# Reading the interface of a minibinder against RsmD

The target is the bacterial 16S rRNA (guanine(966)-N(2))-methyltransferase RsmD: MRIISGLAGGISLSVPKGEVRPTTDRVREALFSILHPLIKHADVLDLFTGSGAFGLEALSRGARTARMVDASRSSCITVKANLSKTGLEGGTVIQGDAVQFVKRELTAGRKYDVVFADPPYCKGPLDRDFVVELVEAGAAGLLKDEGVFIAEVQEGWGTGSEGSADFDGLRLVDTRRYGKNMLLFYRLPEK

The starting design is a minibinder of 63 residues: MSRASRRERRRERRRRAFARVLWEVLAQLKRNPGLSDAEHRAMLRPRFIEEEVDRILRAYYAL

The two are predicted to dock like this:
């Protein structure tokens, strides 16, 4: 796993102990081709950051800030080491639950140009659906007017109930599929 | 106000304007999926400079 482009392009990233599904360089390259017009000087929130790959790539491509959140101590140690190795500025590592972090950010009045969530997959009806939980916690309120909320989900997510991929207060503007996964792009409704 | 500060404010305004239209332009391109690269570029050129056209198409063809 490596940073693909920008100030730290080509620098290898460490992966946290126990990480099961690291995002591939190919998928991250494609994601940042989509985000290219939005990323320079952006304020970025990376929920479930893992190795920090998304947030660090954003900083490398000229994002102003990236707040990288993970509940795992191992992940947070890894992200701090990766941030130091890259020499990138504007990165902050936060250990915490993503849903609780959203609530705290809303109270603080912080807003972002890009919010990214790649949570553990919801494999069955008893598993937490973190995308739903984030939206119900008020993730739409973290978006600047032109901001985008991006979620990675498994193929078939949101088809088990009526309109479960549709949320009040967010508008689905793009869907990209790769392998058994999808990227869903949400914006605030038009005024 | 300094020249550098004025230039940076202009760049920020352009970025915000581009972000506003990106998703609508991508949706427009998706409604015309059979067009060639040259046809996509011709559709975009009246509104966008070549650098912006390149960025839009890179986003459209990703994944």
């Amino acid at each position: 796993m490596r940073i693909i482009s920008g100030l730290a392009g080509g620098i290898s990233l460490s992966v946290p102990k126990g990480e099961v599904r690291p995002t591939t360089d190919r998928v991250r390259e494609a994601l940042f081709s989509i985000l290219h017009p939005l990323i320079k000087h952006a304020d970025v929130l990376d929920l479930f950051t893992g190795s920090g790959a998304f947030g660090l790539e954003a900083l490398s491509r000229g994002a102003r800030t990236a707040r990288m959140v993970d509940a795992s101590r191992s992940s947070c140690i890894t992200v701090k080491a990766n941030l130091s190795k890259t020499g990138l500025e504007g990165g902050t590592v936060i250990q915490g639950d993503a849903v609780q972090f959203v609530k705290r950010e809303l109270t603080a009045g912080r807003k972002y140009d890009v919010v990214f969530a790649d949570p553990p997959y919801c494999k069955g009806p008893l598993d937490r659906d973190f995308v739903v939980e984030l939206v119900e916690a008020g993730a739409a309120g973290l978006l600047k007017d032109e901001g985008v909320f991006i979620a990675e989900v498994q193929e078939g997510w949101g088809t088990g109930s009526e309109g479960s991929a549709d949320f009040d207060g967010l508008r689905l503007v793009d869907t990209r599929r790769y392998g058994k996964n999808m990227l869903l792009f949400y914006r605030l409704p038009e005024k | 106000m300094s020249r550098a500060s004025r230039r940076e404010r202009r760049r920020e305004r352009r970025r915000r304007a581009f972000a506003r239209v990106l998703w609508e332009v991508l949706a427009q391109l998706k409604r015309n999926p059979g067009l060639s690269d040259a046809e996509h570029r011709a559709m975009l050129r009246p509104r966008f400079i070549e650098e912006e056209v390149d960025r839009i198409l890179r986003a459209y063809y990703a994944l």

The site on the target has a helical side, which includes Ala30, Ser33, Ile34, Pro37 and Leu38, and a side made of strands, which includes Val148 and the stretch from Val173 to Tyr178. Nearby target loops carry Lys40, His41 and Glu146. The binder meets this surface with its first and third helices and its C-terminal tail.

Every structure and outcome here is computed, and none comes from a measurement. Each mutant is made from the running best and compared with it, beginning with the starting design.

## L63F

What happens when L63F puts an aromatic ring at the binder's C-terminus? Predicted affinity rises, and this mutant becomes the running best. Leu63 rests against the target's Ala30, Arg176 and Tyr178. Phe63 keeps those partners and also reaches Val27, Leu31, Ile34 and Leu183. The larger ring probably fills more of a mostly hydrophobic pocket between helix and strands.

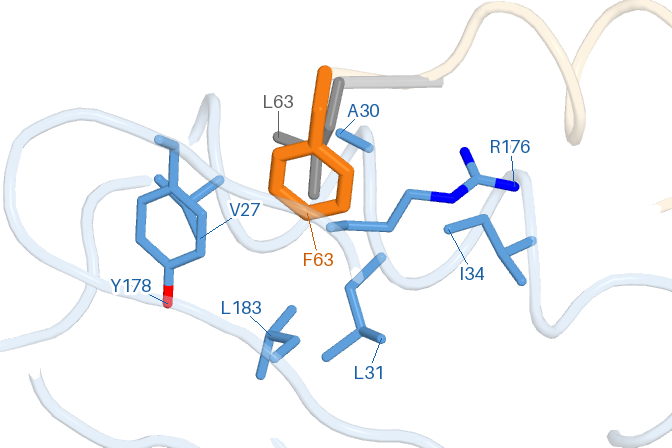
L63F, with the old side chain in gray, the new one in orange, and target residues including Val27, Leu31, Ile34 and Leu183 in blue. These views use one predicted model apiece and draw its polar contacts as dashes; some don't hold up in repeat predictions, and the text doesn't count them.

## F63A

Can a methyl group do the same job in F63A? Computed binding goes down sharply, so Phe63 stays. The binder can no longer be placed reliably on the target, which leaves no new contacts to read. Alanine presumably vacates most of the space the ring occupies.

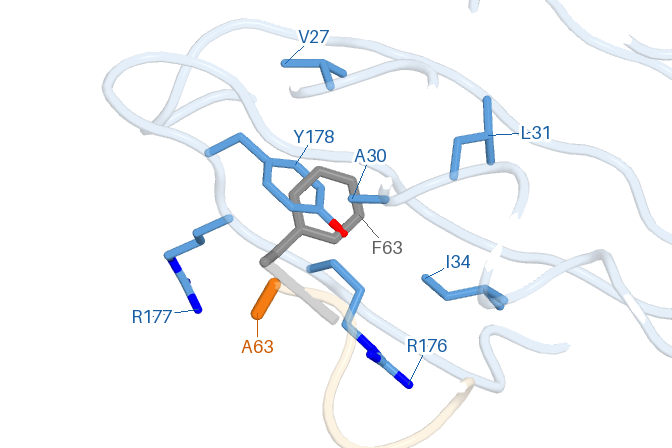
F63A beside the target's Val27, Ala30, Ile34 and Tyr178.

## F63Q

How does the longer, polar side chain of F63Q fare? It ranks far worse than the running best, and its binding mode is uncertain. Glutamine has more reach than alanine, but burying its amide among the target's Val27, Leu31 and Ile34 would cost hydrogen bonds to water with little in return.

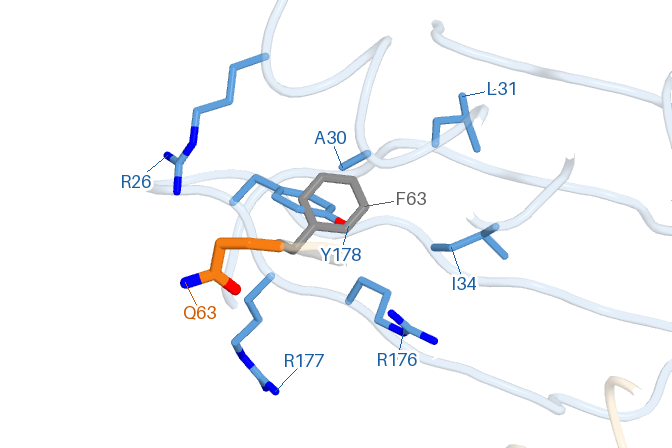
F63Q with Ala30, Leu31, Ile34 and Tyr178 of the target.

## F63R

And F63R, which offers both length and charge? This substitution is expected to reduce affinity greatly, and no dependable complex emerges. A likely reason is that it brings a positive charge into a greasy pocket bordered by the target's own Arg176.

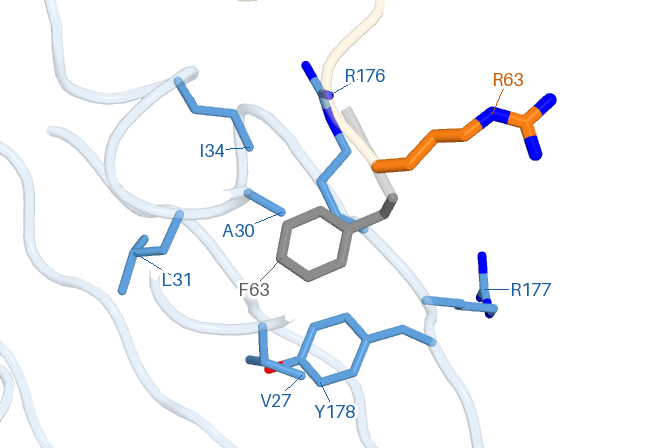
F63R and the target's Val27, Leu31, Ile34 and Arg176.

## Y60E

What does an acid do in the binder's third helix, as Y60E? Predicted affinity falls steeply. Tyr60 only grazes the target's Arg176, and glutamate might seem a natural partner for that residue, yet the mutant finds no convincing position. The sparse contact does not explain this; the ring may help support the binder's own structure.

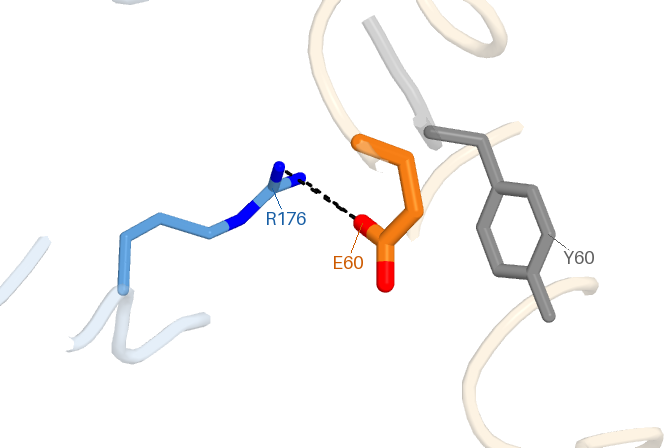
Y60E next to the target's Arg176.

## F63V

Back at the C-terminus, what comes of the branched hydrocarbon in F63V? The mutant ranks far worse, with no trustworthy placement. Valine is nonpolar but probably too short to span the pocket as Phe63 does. Taken together, the variants here suggest a need for both bulk and hydrophobicity, which leucine meets in part and phenylalanine more fully.

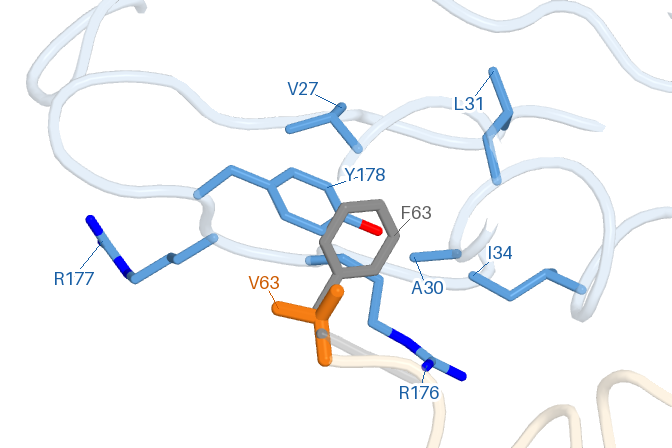
F63V among the target's Val27, Ala30, Leu31 and Ile34.

## Y60F

Does it matter if Y60F removes just the tyrosine hydroxyl? Computed binding is essentially unchanged, and the running best keeps Tyr60. Phe60 makes a backbone hydrogen bond to the target's Arg176, which needs no particular side chain. Set beside Y60E, this suggests that the hydroxyl is dispensable, while the ring, or the absence of a negative charge, matters.

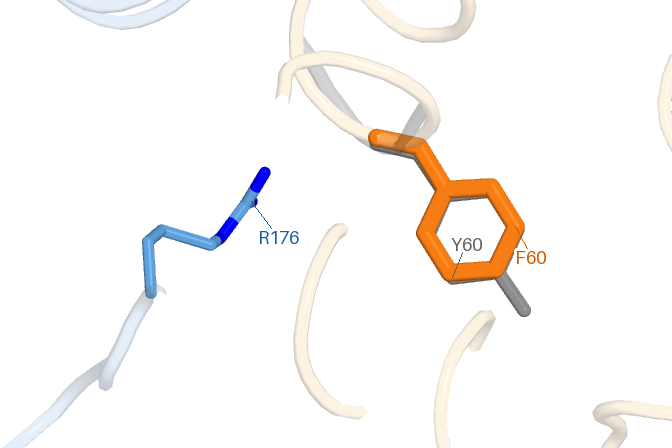
Y60F alongside Arg176 of the target.

## E12K

What follows when E12K reverses a charge in the binder's first helix? The mutant ranks about level with the running best and is not carried forward. Glu12 just brushes the target's His41, and Lys12 has no lasting contact with the target. At the edge of the site, either charge is probably accommodated by water.

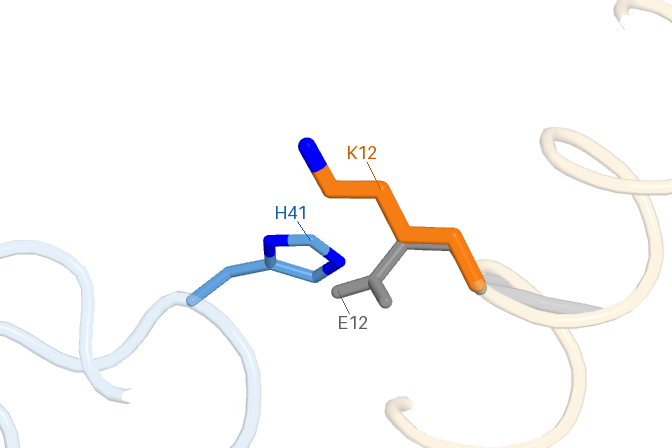
E12K with the target's His41.

## L26V

Further along that helix, how does L26V, a swap between aliphatic residues, turn out? It is expected to hurt badly. Leu26 makes only glancing contact with the target's Asp174 and Arg176, yet with Val26 the binder's placement becomes unreliable. Those contacts hardly account for the loss. Valine is shorter and less suited to helices, so it may disturb the binder's fold.

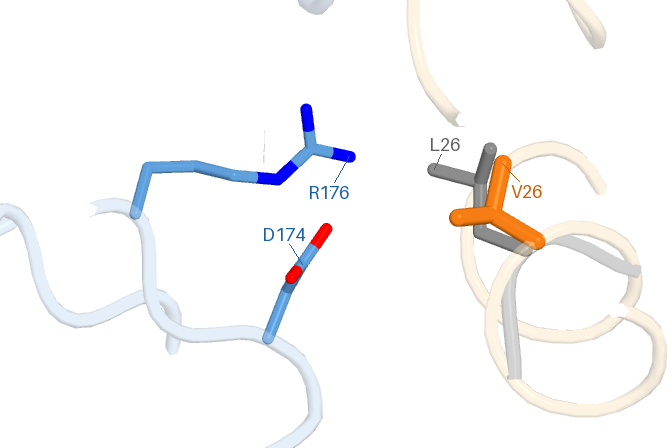
L26V, with the mutant overlaid on the earlier design's pose, near the target's Asp174 and Arg176.

## R20V

What if R20V trades a long, charged side chain in the first helix for a short, nonpolar one? Predicted affinity holds about steady, and Arg20 is retained. Arginine forms a salt bridge with the target's Glu146, whereas valine touches that residue without pairing charges. The bridge seems to add little, as is common where water competes for both partners.

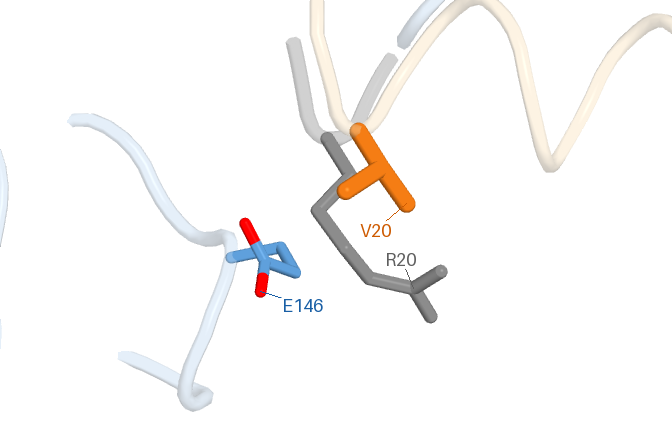
R20V beside the target's Glu146.

## F18L

What is the effect of F18L, which replaces a ring in the first helix with a smaller aliphatic group? Computed binding goes up markedly, and L63F/F18L becomes the running best.

Both Phe18 and Leu18 lie against the target's Pro37, so the differences appear elsewhere. The binder's Arg15 gains a hydrogen bond to the backbone of Pro37, its Ala19 now meets that proline, and its Leu22 reaches the target's Leu38. Leucine may let this stretch of helix settle more snugly. The salt bridge from binder Arg20 to target Glu146 is lost, which fits the modest role suggested by R20V.

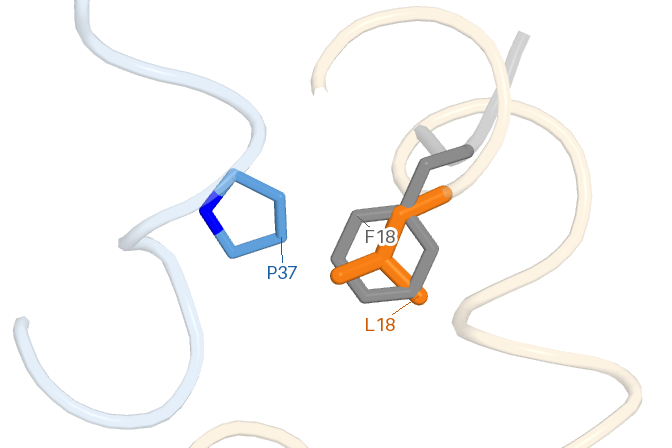
F18L at the target's Pro37.

## A19E

One residue along, how is the carboxylate of A19E received? The mutant ranks far worse than the new running best, and its docking is unresolved. Ala19 sets its methyl group against the target's Pro37. Glutamate probably brings both unwanted bulk and a poorly solvated charge to this close, nonpolar contact.

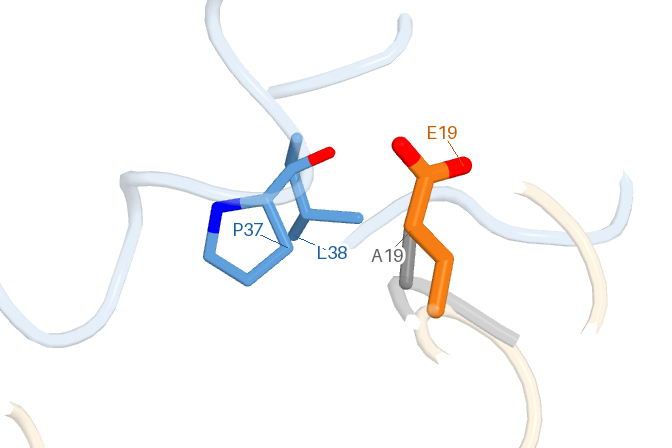
A19E with the target's Pro37 and Leu38.

## R58V

Does R58V, in the third helix, shift the balance? Predicted affinity scarcely moves, so Arg58 remains. The arginine leans on the target's Ser33, while valine only skims it. That contact evidently carries little of the interface.

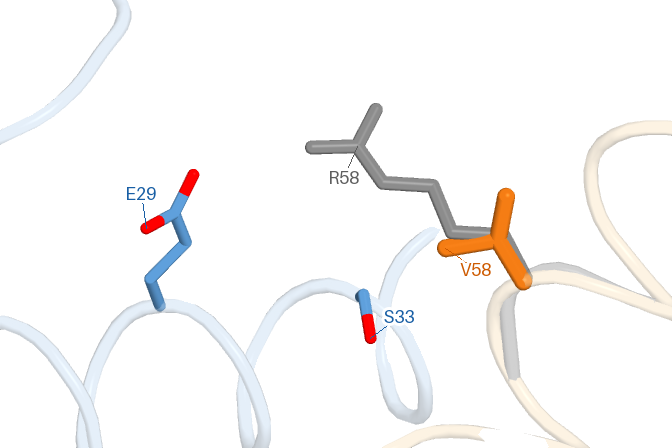
R58V near Glu29 and Ser33 of the target.

## A19Y

What about a large, uncharged side chain in the first helix, with A19Y? The substitution is expected to reduce affinity, and Ala19 stays. Tyr19 keeps alanine's contact with the target's Pro37 and adds Leu38 and Glu146. However, the binder's Arg15 loses its hydrogen bond to the Pro37 backbone, and its Leu22 parts from both Pro37 and Leu38. The ring seems to prop the surfaces apart, gaining contacts at its neighbors' expense.

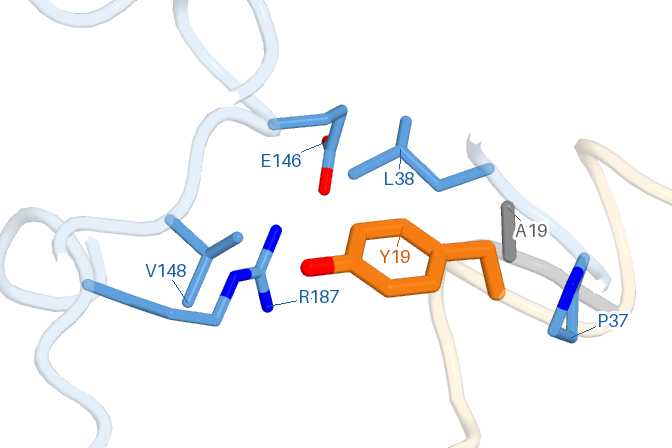
A19Y and the target's Pro37, Leu38 and Glu146.

## A62D

How does the binder's tail respond to A62D? Computed binding drops a long way. Ala62 nestles against the target's Ala30 and Ile34, with a backbone hydrogen bond to Arg176. Asp62 keeps the Ala30 contact and the backbone bond and adds a hydrogen bond to the target's Ser33, but gives up Ile34.

Distant contacts change too. The binder's Arg15 loses its bond to target Pro37 and sits near the like charge of target Lys40. Binder Leu22 leaves target Leu38, and binder Lys30 loses a hydrogen bond to the backbone of target Thr175. A charge on this nonpolar patch may shift the whole binder.

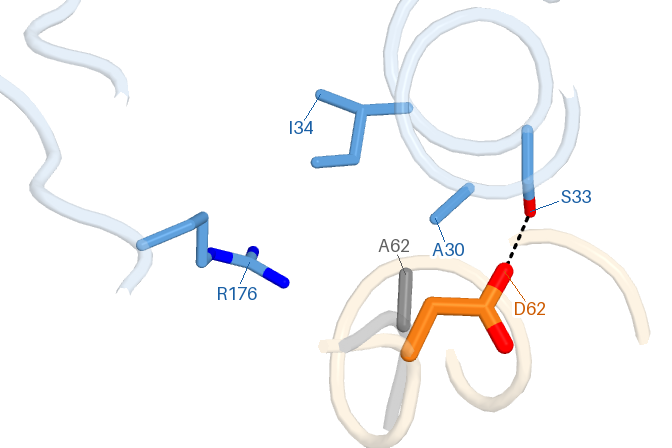
A62D with the target's Ala30, Ser33, Ile34 and Arg176.

## K30W

Which way does K30W go, with an indole replacing a lysine in the first helix? It is expected to hurt severely, and the complex is no longer well defined. Although Lys30 lies near the target's positive Arg176, it forms a salt bridge with Asp174 and a hydrogen bond to the Thr175 backbone. Losing that pairing and adding bulk probably outweigh any relief from repulsion.

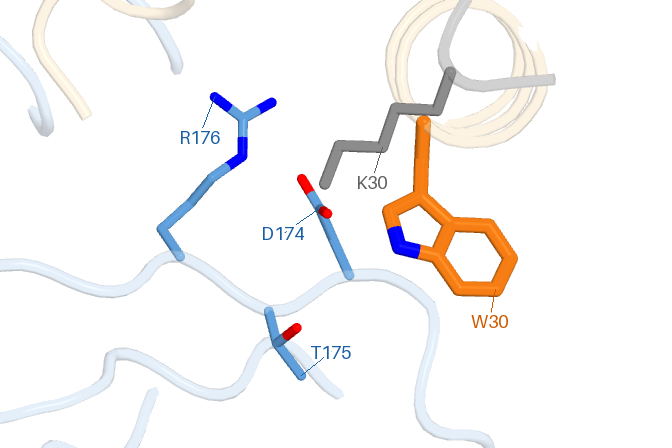
K30W beside the target's Asp174, Thr175 and Arg176.

## W23M

Can flexible, nonpolar methionine stand in for the first helix's tryptophan in W23M? Predicted affinity falls heavily, with no reliable arrangement of the two proteins, so Trp23 is kept. Its indole spans the target's Ile34 and Leu38 on the helical side and Val148, Val173, Asp174, Phe185 and Arg187 on the strands. A slim chain presumably cannot cover so broad a surface.

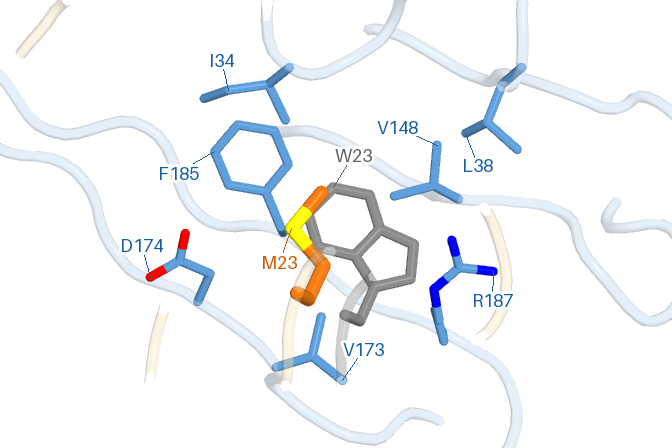
W23M among target residues including Ile34, Leu38, Val148, Val173 and Phe185.

## L63F/F18L and what RsmD wants

The best design overall carries L63F/F18L and ranks far better than the start: MSRASRRERRRERRRRALARVLWEVLAQLKRNPGLSDAEHRAMLRPRFIEEEVDRILRAYYAF

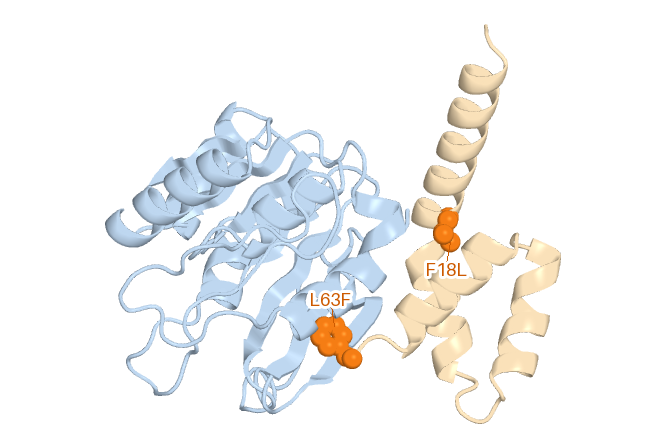
The whole L63F/F18L complex, with the target pale blue, the binder pale orange, and the side chains that differ from the start as orange spheres.

The predictions favor two large aromatic anchors on the binder, Trp23 and Phe63, each bridging the target's helical side and its strands. Around the target's Pro37 and Leu38, they favor a close nonpolar fit, with leucine over phenylalanine at binder position 18 and a small alanine at 19, leaving Leu22 and Arg15 free to engage. Alanine also suits binder position 62, and lysine at 30 complements the target's Asp174. Leu26 and an aromatic ring at binder position 60 are worth keeping despite little side-chain contact with the target.

Binder positions 12, 20 and 58 tolerate the substitutions tried. The predictions argue against shrinking either anchor, placing a polar or charged group at 63, introducing acids at 19, 60 or 62, and adding bulky rings at 19 or 30.